# Fitting a minibinder to a DUF493 domain

How can a small helical protein cover greasy side chains while also satisfying the charges and backbone groups beside them? That is the problem posed by this site on a DUF493 domain-containing protein from Bacteroidota, where exposed hydrophobic residues lie near basic side chains and a polar loop.

Target sequence: MEPSQFRDLLNENNAWPSVYMFKFICPSDASTIAEVKGLFQGEISDLVMRDSSNGNYVSITIKTRVHDAGEVITYYEKASHIKGLMAL

Starting 72-residue binder: MTAKEIIKALLKRLIENHPQAAFALDYVERYEIPRDQADDLFELLLDLVKDDPELYELVEKAKKEVDEVFNQ

All structures and binding outcomes here come from computation, not measurement. Each trial makes substitutions in the binder and is compared with the reference, the strongest design up to that point. Substitutions carry forward only when the reference changes.

## The hydrophobic face and its rim

Trial 1. What does L41E, in helix 3, do?

Prediction: It is computed to be strongly unfavorable. Leucine lies against target I25 and M86, whereas glutamate keeps only M86, and the binder repositions. Placing a charge against this nonpolar surface is probably costly.

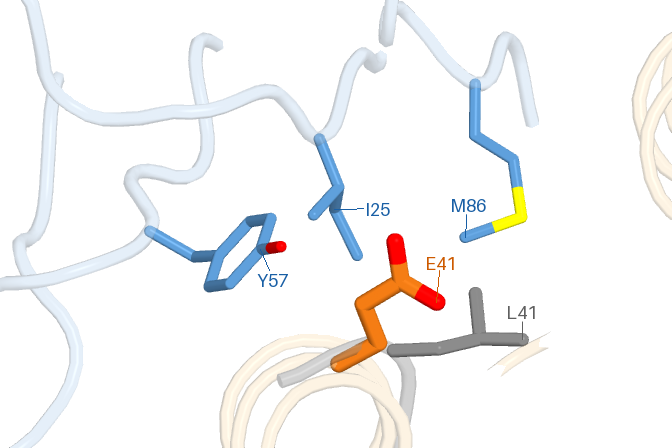
L41E near target I25, Y57 and M86, with the old binder overlaid on the new pose (old side chain gray, new orange, target residues blue). Throughout, dashed lines are the polar contacts of just the one model drawn; the text goes by what most predictions agree on, which may be fewer bonds.

Trial 2. How does I15K in helix 1 fare with L44I and D47Q in helix 3?

Prediction: The set is predicted to be tolerated, with no clear gain, so the reference stays. K15 only grazes target M1, I44 keeps most of leucine's contacts but misses target S59, and Q47 gives up the salt bridge to target K23. That bridge appears dispensable here.

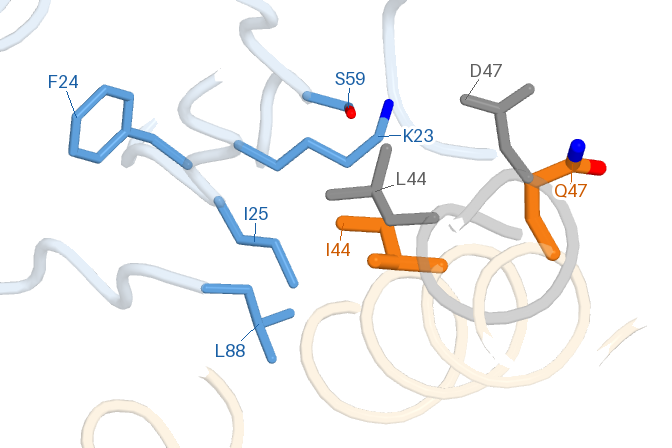
L44I and D47Q beside target K23, I25, S59 and L88.

Trial 3. What follows from Y27F in helix 2 and P34E in the loop after it?

Prediction: The pair is computed to be neutral and is not kept. Phenylalanine covers target G84, L85 and M86 as tyrosine does, suggesting that the hydroxyl matters little. E34 adds a hydrogen bond to target Y57 without a net benefit.

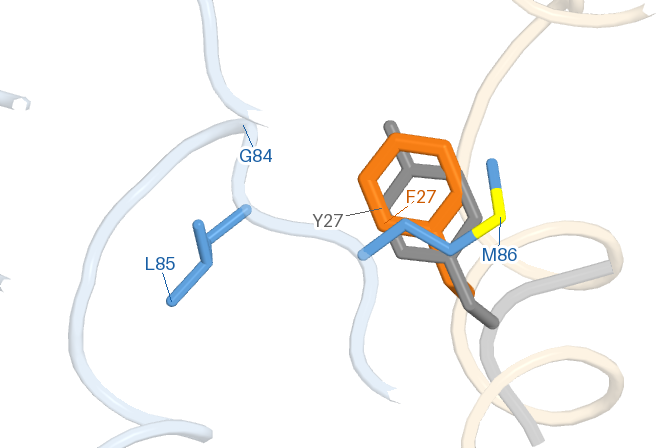
Y27F beside target G84, L85 and M86.

Trial 4. What is the effect of P19I, early in helix 2?

Prediction: P19I is predicted to be damaging. Proline nestles against target F6, L9, L10 and N13. Isoleucine meets target L88 instead, as the binder settles differently. Proline's compact ring and constrained backbone may matter more than hydrophobicity alone.

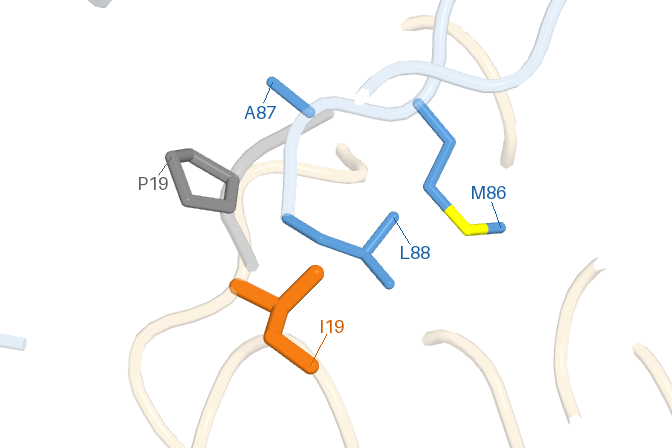
P19I near target M86, A87 and L88, with the old binder overlaid on the new pose.

Trial 5. How does E43Q, in helix 3, compare?

Prediction: It is computed to be favorable and becomes the reference. Glutamate forms a salt bridge with target R50, which glutamine hardly reaches. The contacts do not explain the gain.

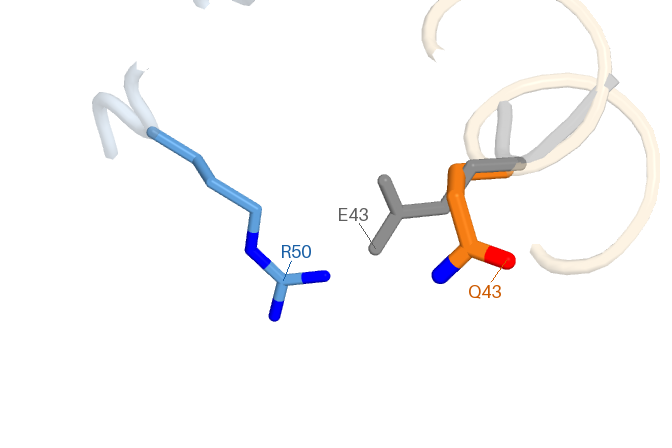
E43Q beside target R50.

## Helix 2 and the target's polar loop

Trial 6. What happens with P19S plus D36Q, near the start of helix 3?

Prediction: Together they are predicted to be severely damaging. S19 touches target M1 and L9 but loses F6 and L10, while Q36 preserves aspartate's hydrogen bond to target N56. Losing proline is a plausible cause, given trial 4, although Q36 may contribute.

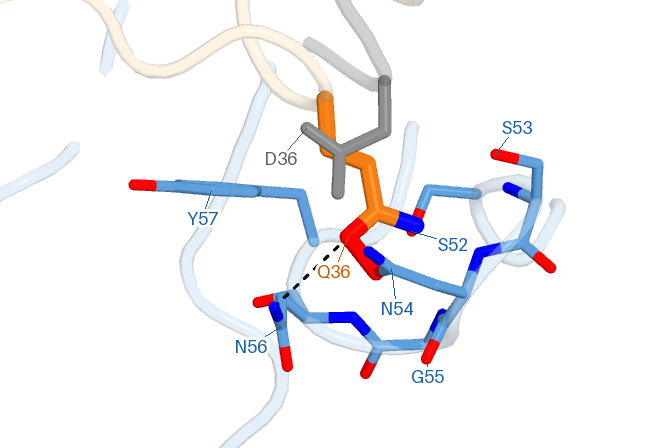
D36Q beside the target segment from S52 to Y57.

Trial 7. What do F23I and Y27K do in helix 2?

Prediction: The pair is computed to be unfavorable. I23 still reaches target F6, Y76 and A87. K27 trades tyrosine's packing against target L85 and M86 for a hydrogen bond to the L85 backbone. Reduced aromatic coverage at either position could be responsible.

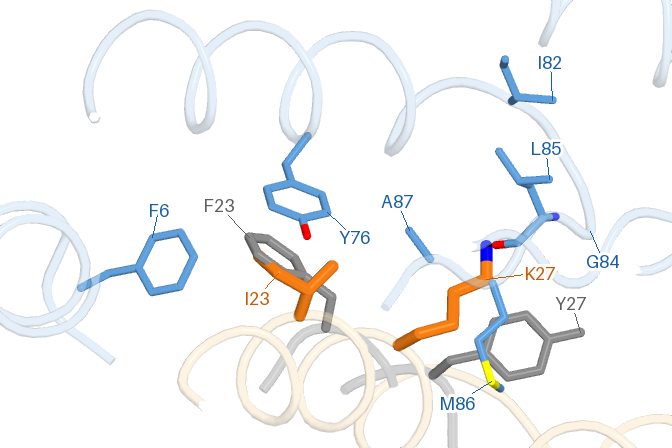
F23I and Y27K near target F6, Y76, L85, M86 and A87.

Trial 8. How do E16I, Y27M and D47E, one in each helix, fare?

Prediction: This combination is predicted to be highly damaging. Position 16 loses a backbone-mediated hydrogen bond with target N13, M27 touches target S80 and M86 but leaves L85, and E47 drops the bridge to target K23. The N13 and K23 links also vanish in neutral trial 2, which casts suspicion on the missing ring without proving the case.

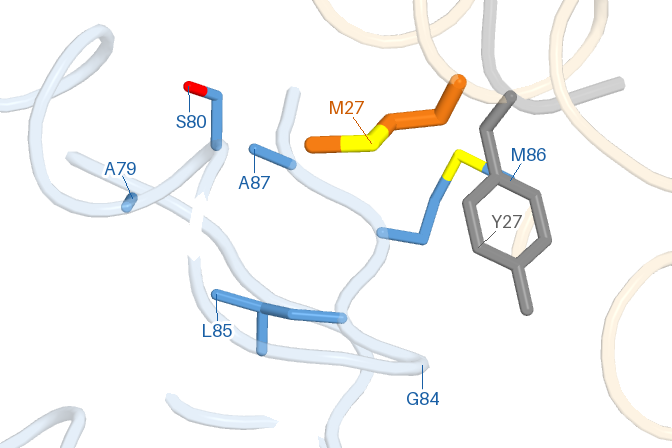
Y27M near target S80, L85 and M86.

Trial 9. What results from A24L in helix 2 with P34Y and D36M?

Prediction: The set is computed to be very unfavorable, and its placement is too uncertain to assign contacts. In the reference, A24 rests against target M86 and hydrogen-bonds to A87, backbone to backbone, while D36 bonds to target N56. Crowding at 24 or lost polarity at 36 are possible explanations.

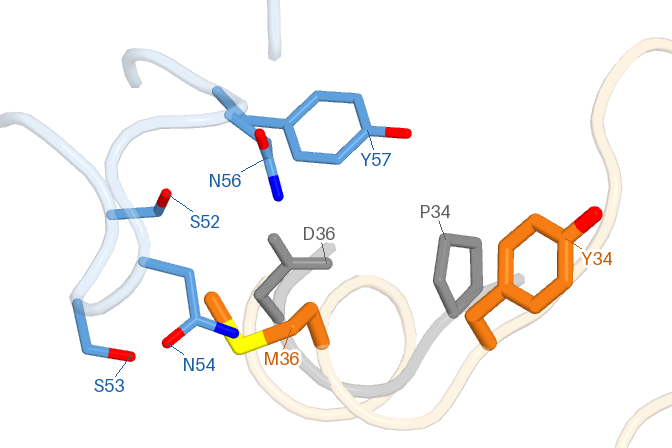
D36M and P34Y near target N54, N56 and Y57, with the variant overlaid on the earlier design's pose.

Trial 10. What about A22S in helix 2 with D36E and Q37L in helix 3?

Prediction: The trio is predicted to be advantageous and becomes the reference. The longer E36 hydrogen-bonds to target S52 and N56 and to the backbone of N54, G55 and N56. L37 adds target I25 to glutamine's contacts with Y57 and M86. S22, like alanine, only brushes target M1. Both helix 3 substitutions suit their surroundings, but their contributions are not separated.

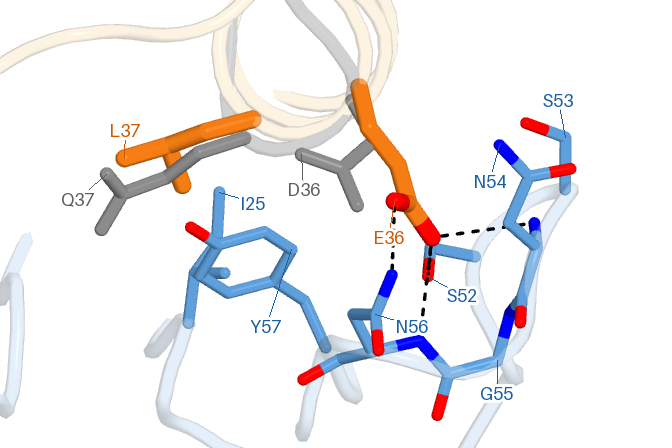
D36E and Q37L beside target I25 and the segment from S52 to Y57.

## Helix 3 across the target's sheet

Trial 11. What do L37I, L41F and L48M do along helix 3?

Prediction: They are computed to be markedly unfavorable. I37 retains target Y57 but loses I25 and M86. F41 and M48 keep their predecessors' partners, target M86 and L88 respectively. All three remain hydrophobic, so shape is the likely problem.

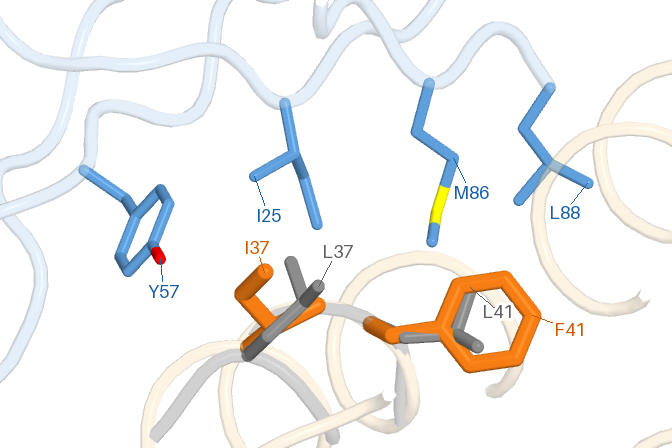
L37I and L41F near target I25, Y57, M86 and L88.

Trial 12. What is the result of A24R with L37R?

Prediction: The pair is predicted to be very damaging. The binder moves, and R24 touches target L88, losing M86 and the backbone bond with A87. R37 bonds to the backbone of target G84 but abandons I25 and Y57. Long, charged side chains probably fit this nonpolar face poorly.

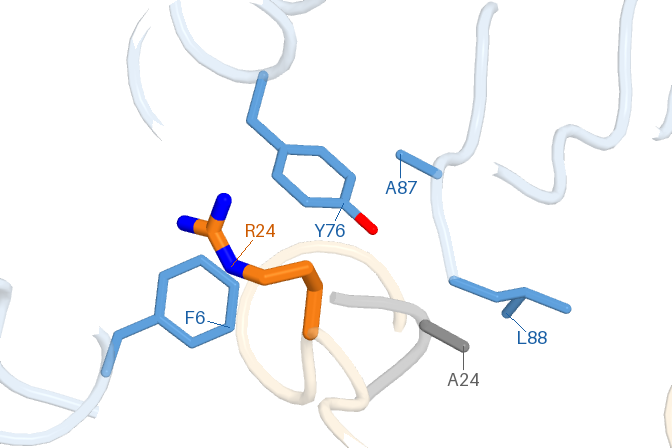
A24R near target F6, Y76, A87 and L88, with the old binder overlaid on the new pose.

Trial 13. How does Q43E fare together with L44D?

Prediction: This pair is computed to be favorable and becomes the reference. Leucine at 44 lies against target K23, I25 and S59, whereas aspartate forms salt bridges with K23 and R50 and a hydrogen bond to S59. The restored E43 touches R50 without glutamine's hydrogen bond. Matching the basic patch at 44 likely drives the gain, though L44D is not tested alone.

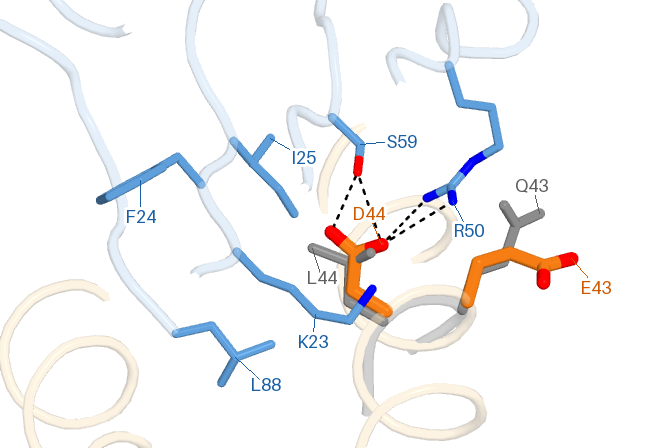
L44D and Q43E beside target K23, I25, R50 and S59.

Trial 14. What happens when P19L accompanies D40F in helix 3?

Prediction: The combination is predicted to be damaging. L19 loses target F6, L9 and L10 and scarcely reaches M1. F40 spreads over the target's sheet, including Y57, V58 and S59, but forfeits the salt bridge and backbone hydrogen bond with R50. Either loss could outweigh the broader packing.

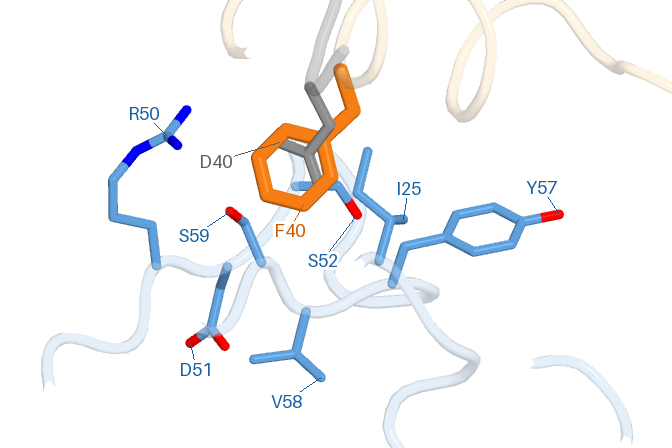
D40F near target I25, R50, S52, Y57, V58 and S59.

## Aromatic positions and polar edges

Trial 15. How do F23Y and E43R compare with the reference?

Prediction: They are predicted to be tolerated, leaving the reference unchanged. Y23 keeps target F6, Y76 and A87. R43 still touches target R50, although binder D40 and D44 lose their bridges to it. Those particular bridges therefore seem not to be essential.

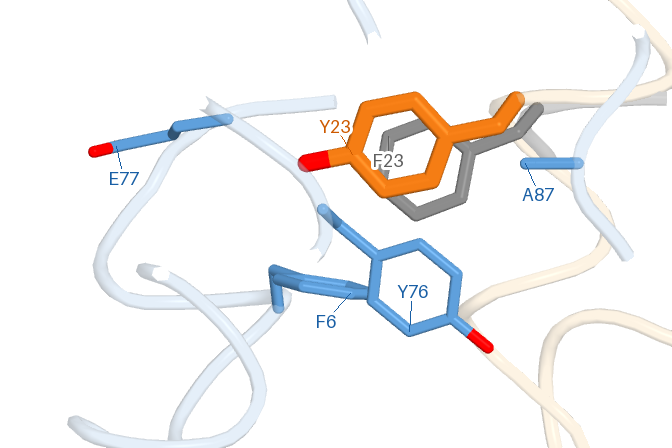
F23Y beside target F6, Y76, E77 and A87.

Trial 16. What do Y27L and P34D do?

Prediction: The pair is computed to be strongly unfavorable. L27 keeps target M86 but loses L85, and binder L37 slips off target I25 and M86. D34, like proline, only skims target Y57. As in trials 7 and 8, the loss of the ring at 27 is suspect but not isolated.

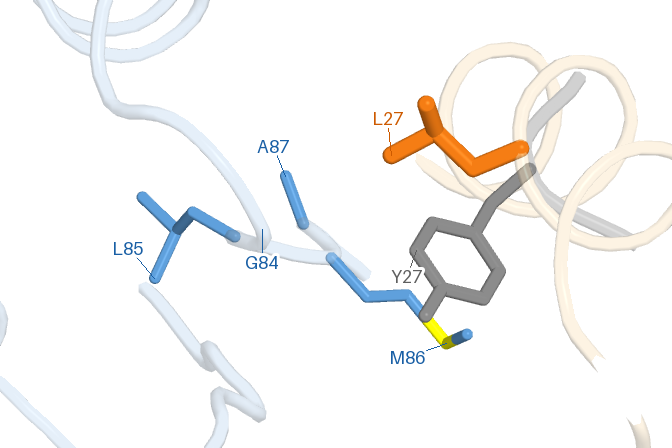
Y27L near target G84, L85, M86 and A87.

Trial 17. What is the effect of E36L?

Prediction: E36L is predicted to be damaging. Leucine still touches target N54, N56 and Y57 but makes none of glutamate's hydrogen bonds. This single substitution supports the inference that the loop favors a polar partner.

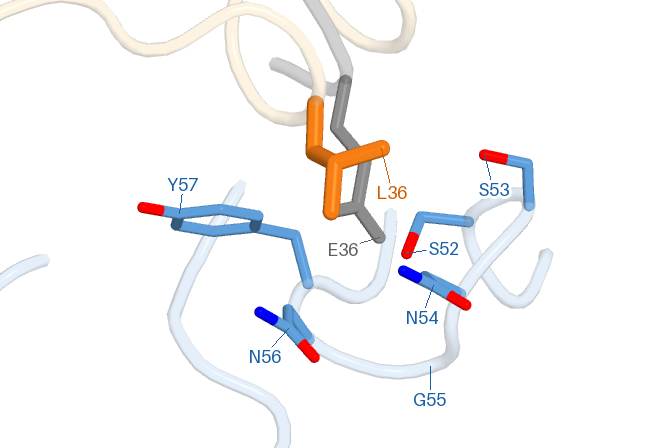
E36L beside the target segment from S52 to Y57.

Trial 18. What follows from S22V, P34L and D47Y?

Prediction: These are computed to be highly unfavorable, with no reliable binding arrangement emerging. In the reference, S22 touches target M1 and D47 bridges to target K23. Added bulk may interfere, but the cause remains unclear.

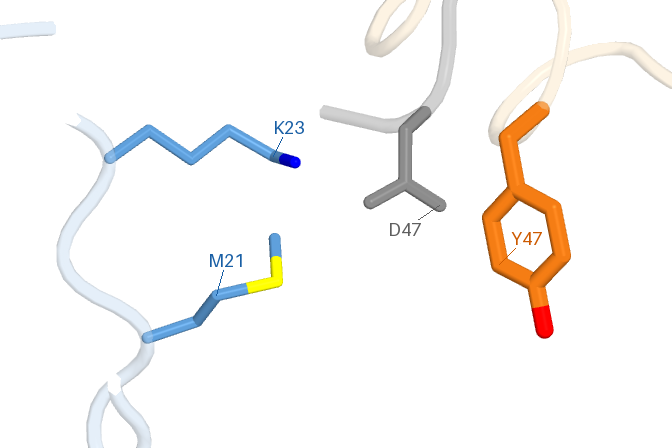
D47Y near target M21 and K23, with the variant overlaid on the earlier design's pose.

## The whole interface

The best design is the reference from trial 13. It carries A22S, D36E, Q37L and L44D, with position 43 back at glutamate. Its interface is modelled with confidence, and it is predicted to bind far better than the starting binder.

Final sequence: MTAKEIIKALLKRLIENHPQASFALDYVERYEIPRELADDLFEDLLDLVKDDPELYELVEKAKKEVDEVFNQ

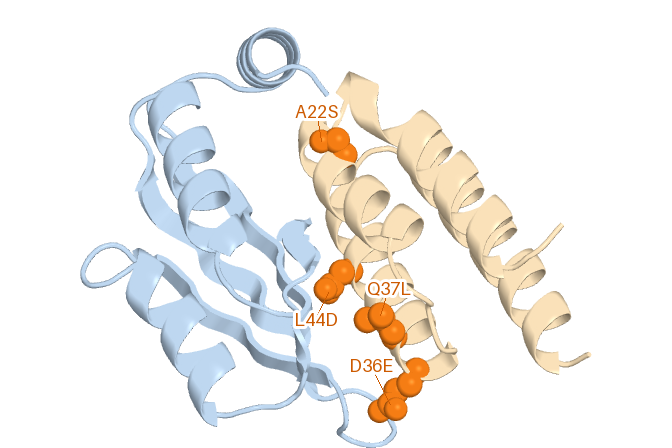
The final complex, with the target pale blue, the binder pale orange and side chains that differ from the start as orange spheres.

In helix 2 of the binder, the predictions favor proline at 19 against the target's N-terminal helix, an aromatic ring at 23 by target F6 and Y76, alanine at 24 where the backbone meets target A87, and another ring at 27 over target L85 and M86. Phenylalanine and tyrosine both appear acceptable at 23 and 27.

In helix 3, they favor glutamate at 36 to engage the target's S52–N56 loop, leucines at 37 and 41 over target I25, M86 and L88, and aspartate at 44 facing target K23 and R50. Binder position 43 accepts varied polar residues.

The predictions disfavor replacing P19, enlarging A24, removing the ring at 27, putting charge at 37 or 41, and making 36 hydrophobic. The evidence is most direct at 19, 36 and 41, where single substitutions are tested; the rest is inferred from combinations.